The binder covered a helical face of a bacterial ferritin/DPS domain-containing protein, where hydrophobic side chains lay among charged ones. It was a 120-residue nanobody, numbered here sequentially rather than by an antibody scheme. All structures and binding outcomes were computed, not measured.

Target sequence: MGGVAVGDPRHAAQITGVPRPPGGVEDALAMVSRLLEAHETILAEARDAATRTTQLGDGGTHDLLSQLIRTGEDQVRFLAEQLVVTLRTGA

Starting binder sequence: QVQLQESGGGLVQPGGSLRLSCAASGSFRRVLIEGWYRQTPGNQRELVATITPFDITDYADSLKGRFTISRENAENTVYLQMNSLKPEDTAIYYCKYLIETRRGEFIDYWGQGTQVTVSS

This is the structural model for those sequences.
Amino acid sequence: MGGVAVGDPRHAAQITGVPRPPGGVEDALAMVSRLLEAHETILAEARDAATRTTQLGDGGTHDLLSQLIRTGEDQVRFLAEQLVVTLRTGA
Amino acid sequence: QVQLQESGGGLVQPGGSLRLSCAASGSFRRVLIEGWYRQTPGNQRELVATITPFDITDYADSLKGRFTISRENAENTVYLQMNSLKPEDTAIYYCKYLIETRRGEFIDYWGQGTQVTVSS
């Protein structure tokens, strides 16, 4: 049991005096995972706000929020595509 | 810690339809990719489709238009709708989940496989 019992060759790649540069598929997956998580929160809040502005009759704010939602969705699509590319190439 | 439950396979006539499902249960931080793969005897497992939590999909080129991957929000369940089935679609179908564990590890989990048979 215990996390240190796993024989992972990457544990042996310690570099004295020089930080190991960020890299590998796992580092990329962690970055994309955190960005997707943040976008989930932002988009949920923006969608809730868009609903409230419709109920209040504020079409101008609703239109702005709709543009922001569309932009956020495009960013999510880009991130998800980078995830798929990363997994396909093994980079 | 993570278990996958597949269902929906079986025997169908050419031109028919089937819907596969695969639910993940257990403890994890988040699902990154859900997918379906298939394998015939003597061949390598091949990609059918993948989907992310924001419903961004990717398909094997030859299957676009006939197969549709989807997911259920909040239930960690992925589906594969297979339409216009042909005998060459006969295979064992496996779901796969790429999951981030609570310790920050990224691990592929595979289902046990479900047989799909298309014959006249």
């Amino acid at each position: 049991m215990g996390g240190v019992a796993v024989g992972d060759p990457r544990h042996a790649a310690q570099i004295t005096g020089v930080p190991r540069p960020p890299g590998g598929v796992e580092d990329a997956l962690a970055m994309v995972s955190r960005l997707l998580e943040a976008h989930e929160t932002i988009l949920a809040e923006a969608r809730d706000a868009a609903t409230r502005t419709t109920q209040l009759g504020d079409g101008g704010t609703h239109d702005l929020l709709s543009q922001l939602i569309r932009t956020g969705e495009d960013q999510v699509r880009f991130l998800a595509e980078q995830l798929v590319v990363t997994l396909r190439t093994g980079a | 810690q993570v278990q996958l439950q597949e269902s929906g396979g079986g025997l169908v006539q050419p031109g028919g339809s089937l819907r596969l499902s695969c639910a993940a249960s257990g403890s994890f931080r988040r699902v990154l990719i859900e997918g379906w793969y298939r394998q015939t005897p003597g061949n390598q497992r091949e990609l059918v489709a993948t989907i992310t939590p924001f419903d961004i999909t990717d398909y094997a080129d030859s299957l676009k238009g006939r197969f549709t991957i989807s997911r259920e929000n909040a239930e960690n369940t992925v589906y594969l709708q297979m339409n216009s089935l042909k005998p060459e679609d006969t295979a064992i179908y496996y779901c796969k989940y790429l999951i981030e564990t609570r310790r920050g590890e990224f691990i592929d989990y595979w289902g046990q496989g479900t047989q799909v048979t298309v014959s006249s």

In the starting model, the binder's CDR1 lay over target L29 to E40 and reached L83 and L87. CDR2 ran from target L36 across to V76 through R88, and CDR3 covered target L29 to R34 and L87. Every mutation below was made in the binder, on the best design so far.

Step 1 introduced R29S/L98I/E100Y/F106Y. R29 and E100 had formed salt bridges with target E37 and R34, respectively, while L98 and F106 had both touched target L29. With these mutations, engagement with the target was predicted to be impaired. No reliable pose emerged, possibly because both charge pairs were removed.

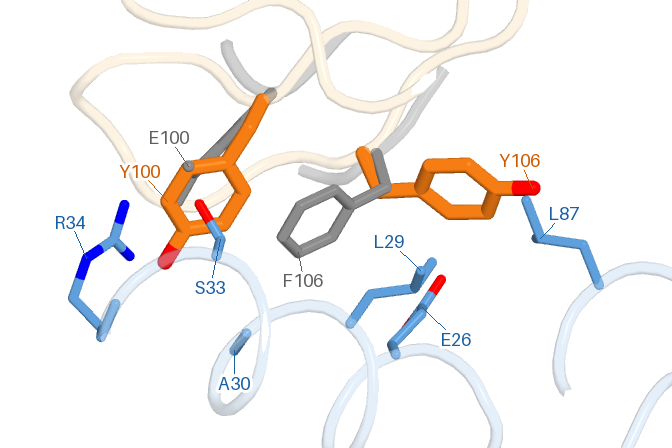
F106Y and E100Y, laid onto the earlier pose near target L29, S33 and R34, with old side chains in gray, new ones in orange and target residues in blue. The close-ups each come from a single predicted structure, whose polar contacts are dashed; the text follows the consensus of the predictions, so the two can differ.

Step 2 tested D58E/E105R/D108Q. D58, in CDR2, had touched target V84 and paired with R88; the two CDR3 residues had no steady contact. The predicted advantage went to the variant, which was carried forward. R105 formed a salt bridge with target E26, and Q108 grazed target L87. E58 lost the old pairing and sat near the like-charged target E81, so the new bridge seemed the likelier source of the gain.

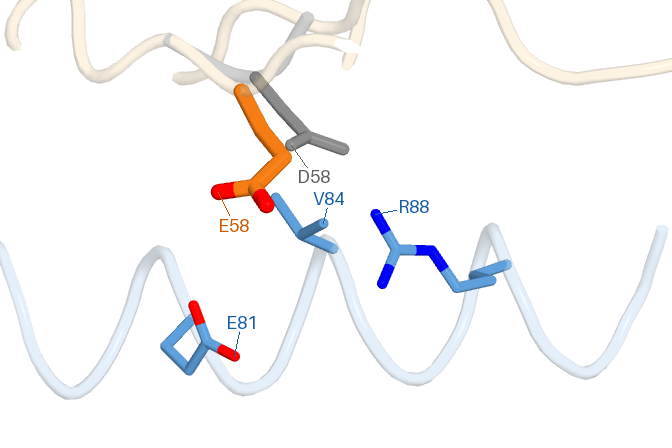
D58E with target E81, V84 and R88.

Step 3 made R30N/L32R/I56A/F106L. R30 had paired with target E40, L32 had touched target S33 and L83, I56 target A80, and F106 the target helix from E26 to S33. The variant was predicted to stick far less well than the best design so far. It could not be placed confidently, perhaps because a charge entered a hydrophobic contact while two nonpolar side chains shrank.

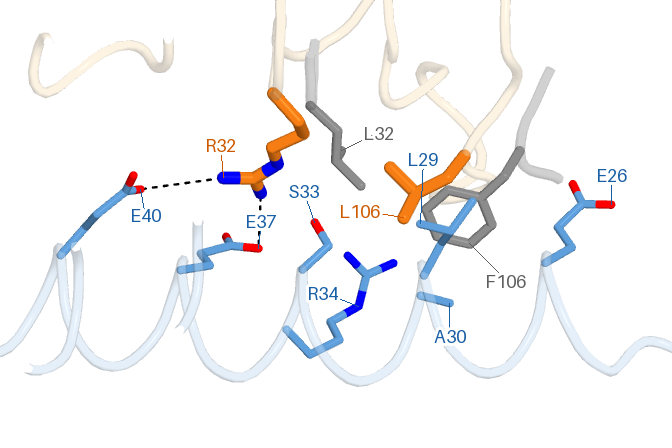
F106L and L32R with target L29, A30, S33 and R34.

Step 4 combined R30F/I33V/F54L/E100K. R30 and E100 had held salt bridges to target E40 and R34, I33 had met target L83 and L87, and F54 had lain among target L36, H39, E40, L43 and V76. This binder was expected to bind far less avidly. Its pose was uncertain; lysine at 100 would plausibly have repelled target R34.

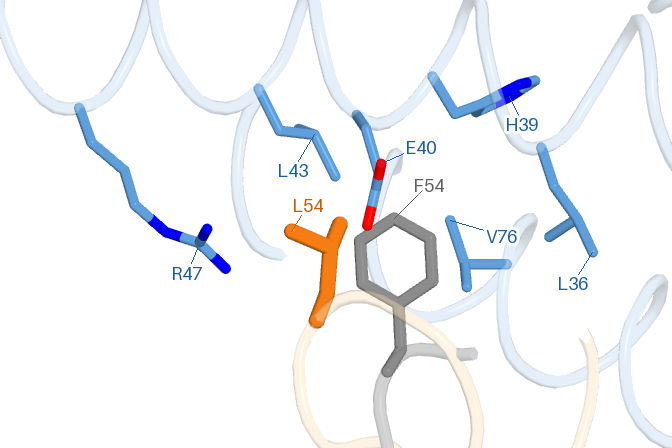
F54L with target L36, H39, E40, L43 and V76.

Step 5 applied P53L/I56Y/R105Y. P53 had rested against target L36 and I56 against target A80, and R105 had paired with target E26. Predicted engagement was severely impaired. Without a dependable pose the cause stayed open, though a lost bridge and a bulkier CDR2 were both candidates.

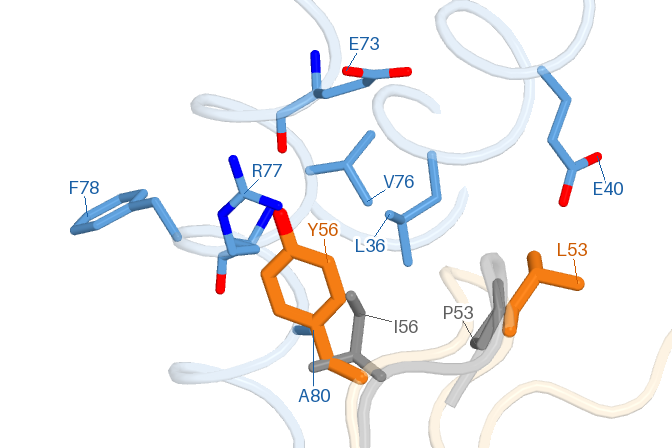
I56Y and P53L, laid onto the earlier pose, with target L36, V76, R77 and A80.

Step 6 examined F54L alone, replacing the ring that lay between target L36, H39, E40, L43 and V76. The computed comparison was a tie, and the mutation was not kept. Leucine retained only target E40 and V76, but binder R30 and I56 regained contact with target E37 and R77. The ring therefore appeared dispensable.

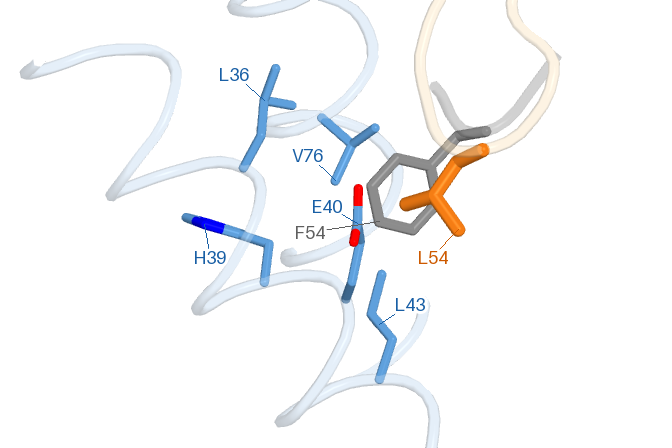
F54L with target L36, E40, L43 and V76.

Step 7 brought in V31I/I33L/F54L/I107Y. V31 and I107 had no steady partners, I33 had touched target L83 and L87, and F54 had occupied the site just described. The variant was predicted to stick better and became the best design so far. The pose shifted: L33 met target V84 and L87, Y107 met target A5, L54 kept target E40 and V76, and I31 stayed free. Because F54L alone had been neutral, the gain probably involved L33 or the new reach to the target's N-terminal loop.

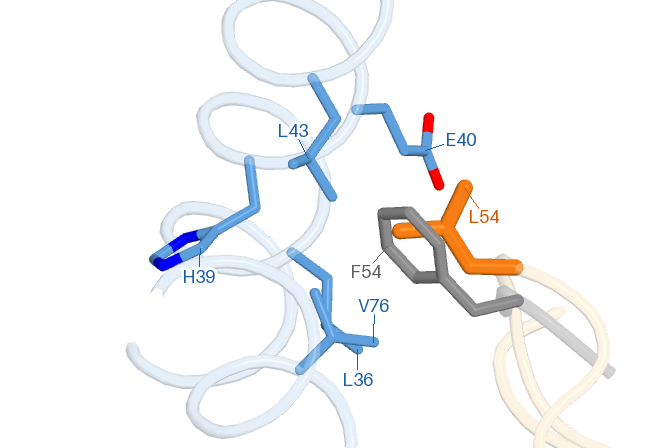
F54L with target H39, E40, L43 and V76.

Step 8 made L33I/P53R/K96R/Y107A. L33 had touched target V84 and L87, P53 target L36, and Y107 target A5, while K96 had only brushed target L87. Far less avid binding was expected. In a shifted pose, R53 paired with target E40 and I33 moved to target A80 and L83, but A107 lost its contact, R96 approached the like-charged target R88, and binder T52 and I56 left target A80. The new salt bridge apparently could not offset these losses.

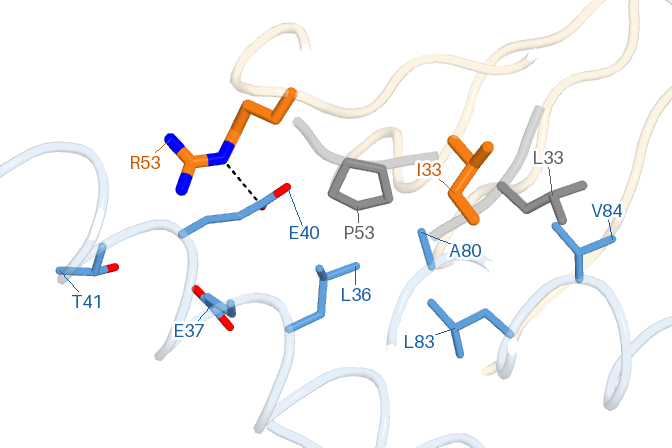
L33I and P53R with target L36, E40, A80 and L83.

Step 9 tested T52K/L98W/F106Y/Y107N. T52 had touched target A80 and L83, L98 target L87, and Y107 target A5. F106 had lain against target E26 to S33 and shared a backbone hydrogen bond with V6. Engagement was predicted to suffer greatly. No convincing complex formed, suggesting that these largely nonpolar sites took poorly to added bulk or polarity.

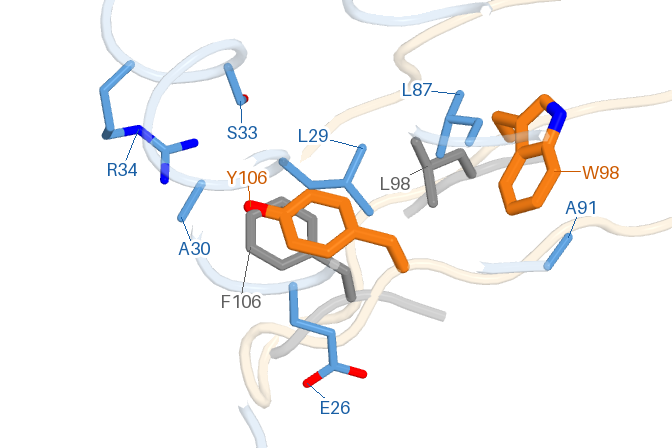
F106Y and L98W with target L29, A30, S33 and L87.

Step 10 introduced L32E/P53A/I56D/E58H. L32 had touched target S33 and L83, P53 target L36, and I56 target V76, R77 and A80; E58 had sat near target E81. The prediction strongly favored the best design so far. The variant had no trustworthy pose, plausibly because burying carboxylates in place of leucine and isoleucine is costly.

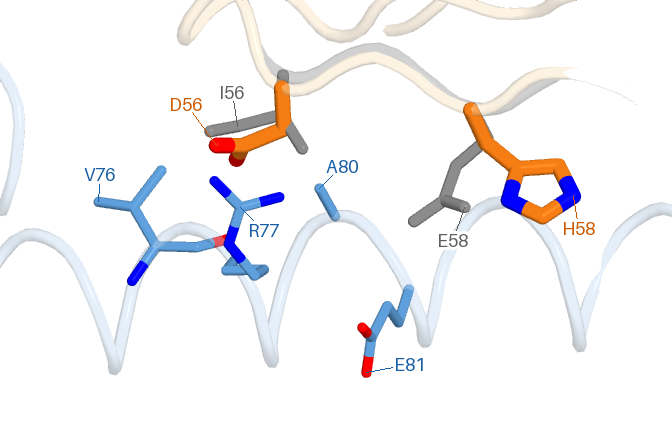
E58H and I56D, laid onto the earlier pose, with target V76, R77, A80 and E81.

Step 11 tried L54Y/I56V/R103S/Q108D. L54 had touched target E40 and V76, I56 target V76, R77 and A80, and R103 nothing steadily. Q108 had touched target V6 and L87 and bonded to the V4 backbone. The variant was predicted to stick about equally well and was not retained. In a shifted pose, Y54 hydrogen-bonded to target E40, V56 met target A80 and E81, and D108 engaged target V18 and R20. Binder T52 and P53 lost target L83 and L36, so gains and losses may have cancelled.

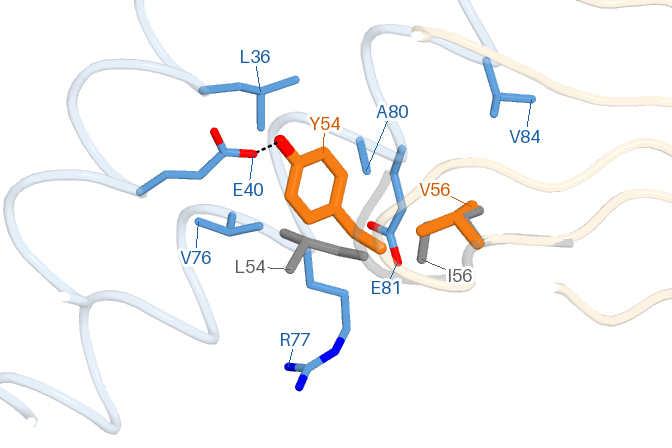
L54Y and I56V, with the old binder laid onto the new pose, near target L36, E40, V76 and A80.

Step 12 combined L33Y/R103E/G104H. L33 had rested on target V84 and L87; in CDR3, R103 had been free and G104 had skimmed target E26. This binder was expected to bind much less avidly. Its placement was unresolved, and either crowding at 33 or the loss of a flexible glycine could have contributed.

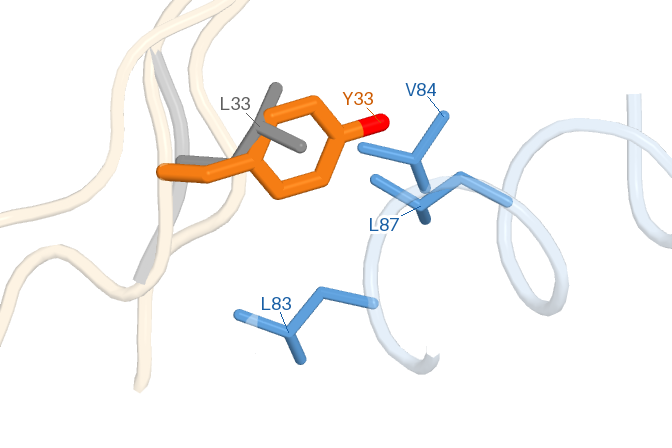
L33Y, laid onto the earlier pose, with target L83, V84 and L87.

Step 13 made R30K/L98F/Y107F. R30 had touched target E37 and paired with E40, L98 had met target L87, and Y107 target A5. Modelled engagement was greatly impaired, and no pose was credible. The changes were chemically mild, hinting that shape mattered at one or more of these sites.

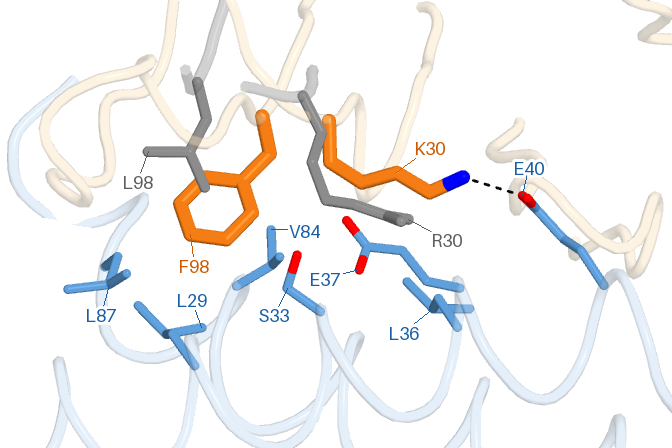
R30K and L98F with target E37, E40, V84 and L87.

Step 14 isolated I56V, at the CDR2 contact with target V76, R77 and A80. Predicted binding was level with the best design so far, which stayed unchanged. Valine lost target V76 but kept R77 and A80, so the smaller branched side chain seemed sufficient.

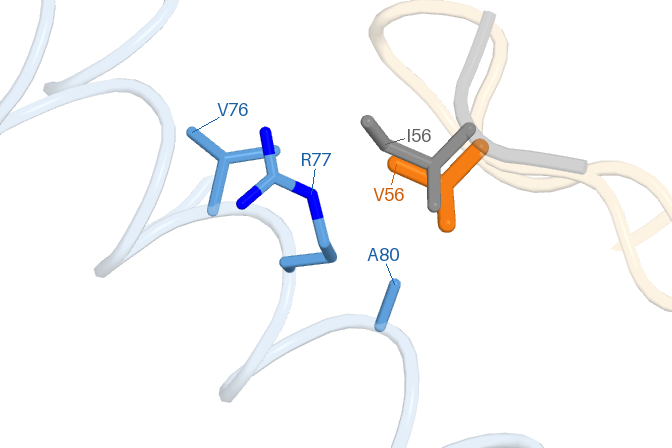
I56V with target V76, R77 and A80.

Step 15 tested P53Y alone, where proline had touched target L36. The variant was predicted to stick far less well, and no firm pose was found. Leucine, arginine and alanine here had also appeared only in much poorer designs, consistent with proline's rigid ring shaping CDR2.

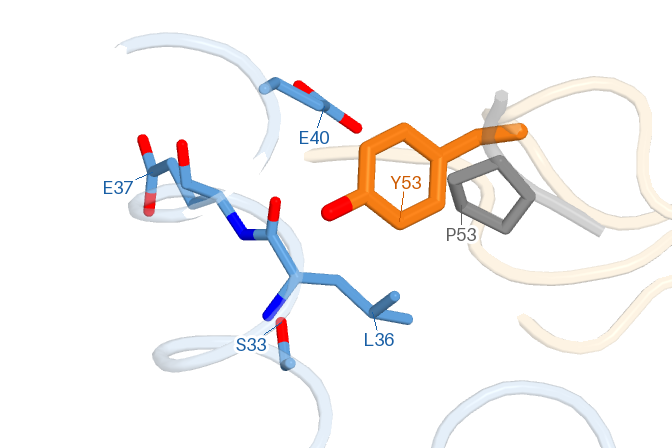
P53Y, laid onto the earlier pose, with target S33, L36, E37 and E40.

Step 16 isolated L33Y, at the contact with target V84 and L87. Binding was expected to be far less avid. The pose shifted, tyrosine kept only target V84, and binder T52 lost target L83. The large polar ring probably fitted this aliphatic patch badly, which could alone have accounted for step 12.

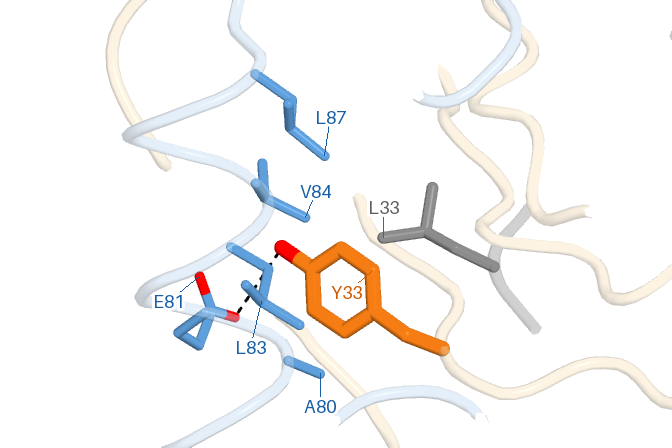
L33Y with target L83, V84 and L87.

Step 17 made D55G, at a CDR2 position without steady target contact. Engagement was predicted to be enhanced, and the mutation was carried forward. Glycine made no contact either, but its neighbors moved: T52 traded target A80 and L83 for V76, I56 gained target E73, E58 gained target R77, and P53 left target L36. Greater backbone freedom, or one less negative charge facing an acidic surface, may have let the loop resettle.

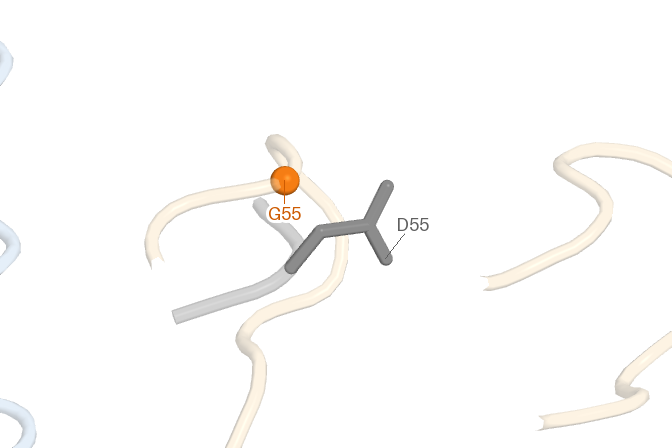
D55G, with no target residue close enough to be drawn.

Step 18 applied R29S/E34T/I56V. R29 had paired with target E37 but lay near the like-charged R34, E34 had no steady contact, and I56 had touched target E73, V76 and R77. The predicted advantage lay with the variant, which was adopted. S29 and T34 made no steady contacts, and V56 kept the same partners. Binder R30 gained a hydrogen bond to the target S33 backbone, and the backbone of binder T57 gained one to target R77. Relief of repulsion at 29 may have helped, although R29S was never tested alone.

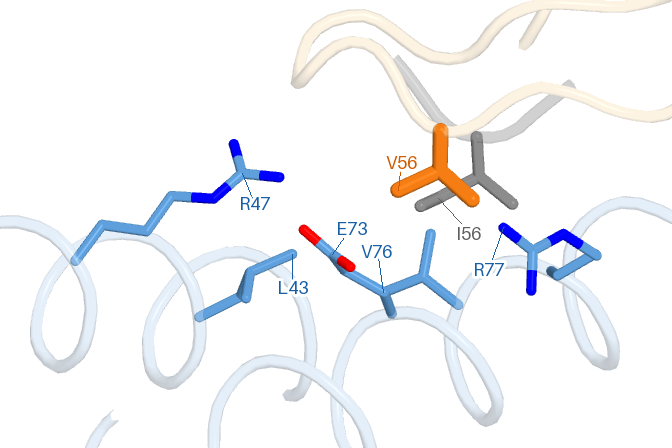
I56V with target E73, V76 and R77.

Step 19 tested L33I/G55D/E58D/Q108N. L33 had by then been touching target A80 and L83, G55 had been free, and E58 had lain against target R77. Q108 had touched target L87 and bonded to the V4 backbone. The variant was predicted to stick far less well and lacked a reliable pose. Undoing the favorable glycine probably contributed.

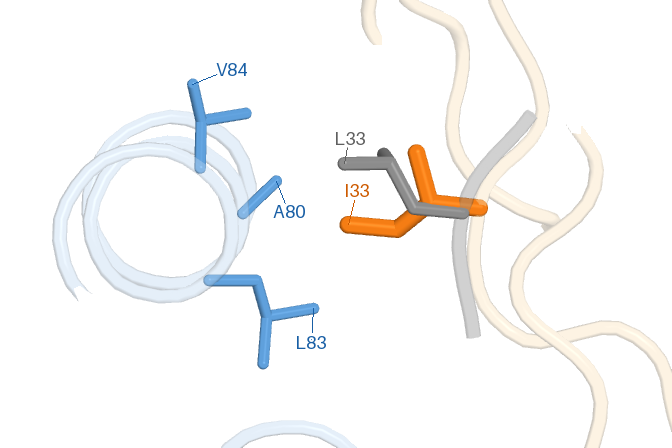
L33I, laid onto the earlier pose, with target A80, L83 and V84.

The best design overall was that of step 18, carrying R29S/V31I/I33L/E34T/F54L/D55G/I56V/D58E/E105R/I107Y/D108Q. It had a confidently modelled interface and was predicted to bind far better than the starting nanobody.

Final binder sequence: QVQLQESGGGLVQPGGSLRLSCAASGSFSRILLTGWYRQTPGNQRELVATITPLGVTEYADSLKGRFTISRENAENTVYLQMNSLKPEDTAIYYCKYLIETRRGRFYQYWGQGTQVTVSS

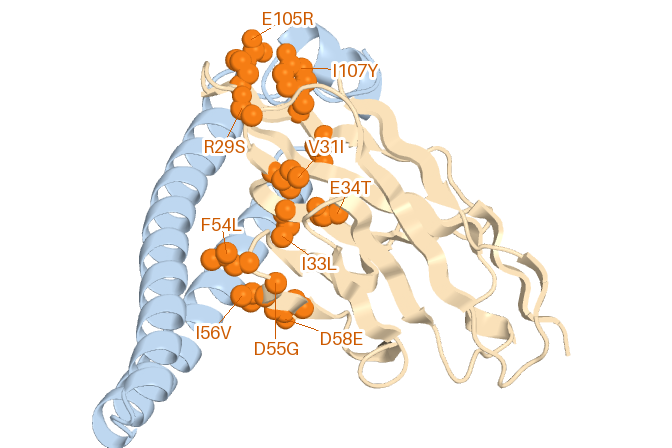
The final complex, with the target in pale blue, the binder in pale orange and side chains that differ from the start as orange spheres.

Overall, the predictions favored aliphatic side chains at binder 32, 33 and 98 against target A80, L83 and L87, and phenylalanine at 106 over target L29, A30 and S33. At the polar edge they favored R30 beside target S33 and E37, E100 paired with target R34, and R105 paired with target E26, while binder 106 to 109 lay along the target's N-terminal loop. Most of these preferences were inferred from combined mutations. In CDR2, the favored pattern was proline at 53, glycine at 55, leucine or an aromatic residue at 54 against target E40, and valine or isoleucine at 56 against target V76 and R77. The clearest changes to avoid were tyrosine at 33 or 53, each strongly disfavored on its own. Charges at the hydrophobic contacts 32 and 56, and aromatic rings at 98, appeared only in designs predicted to bind far worse.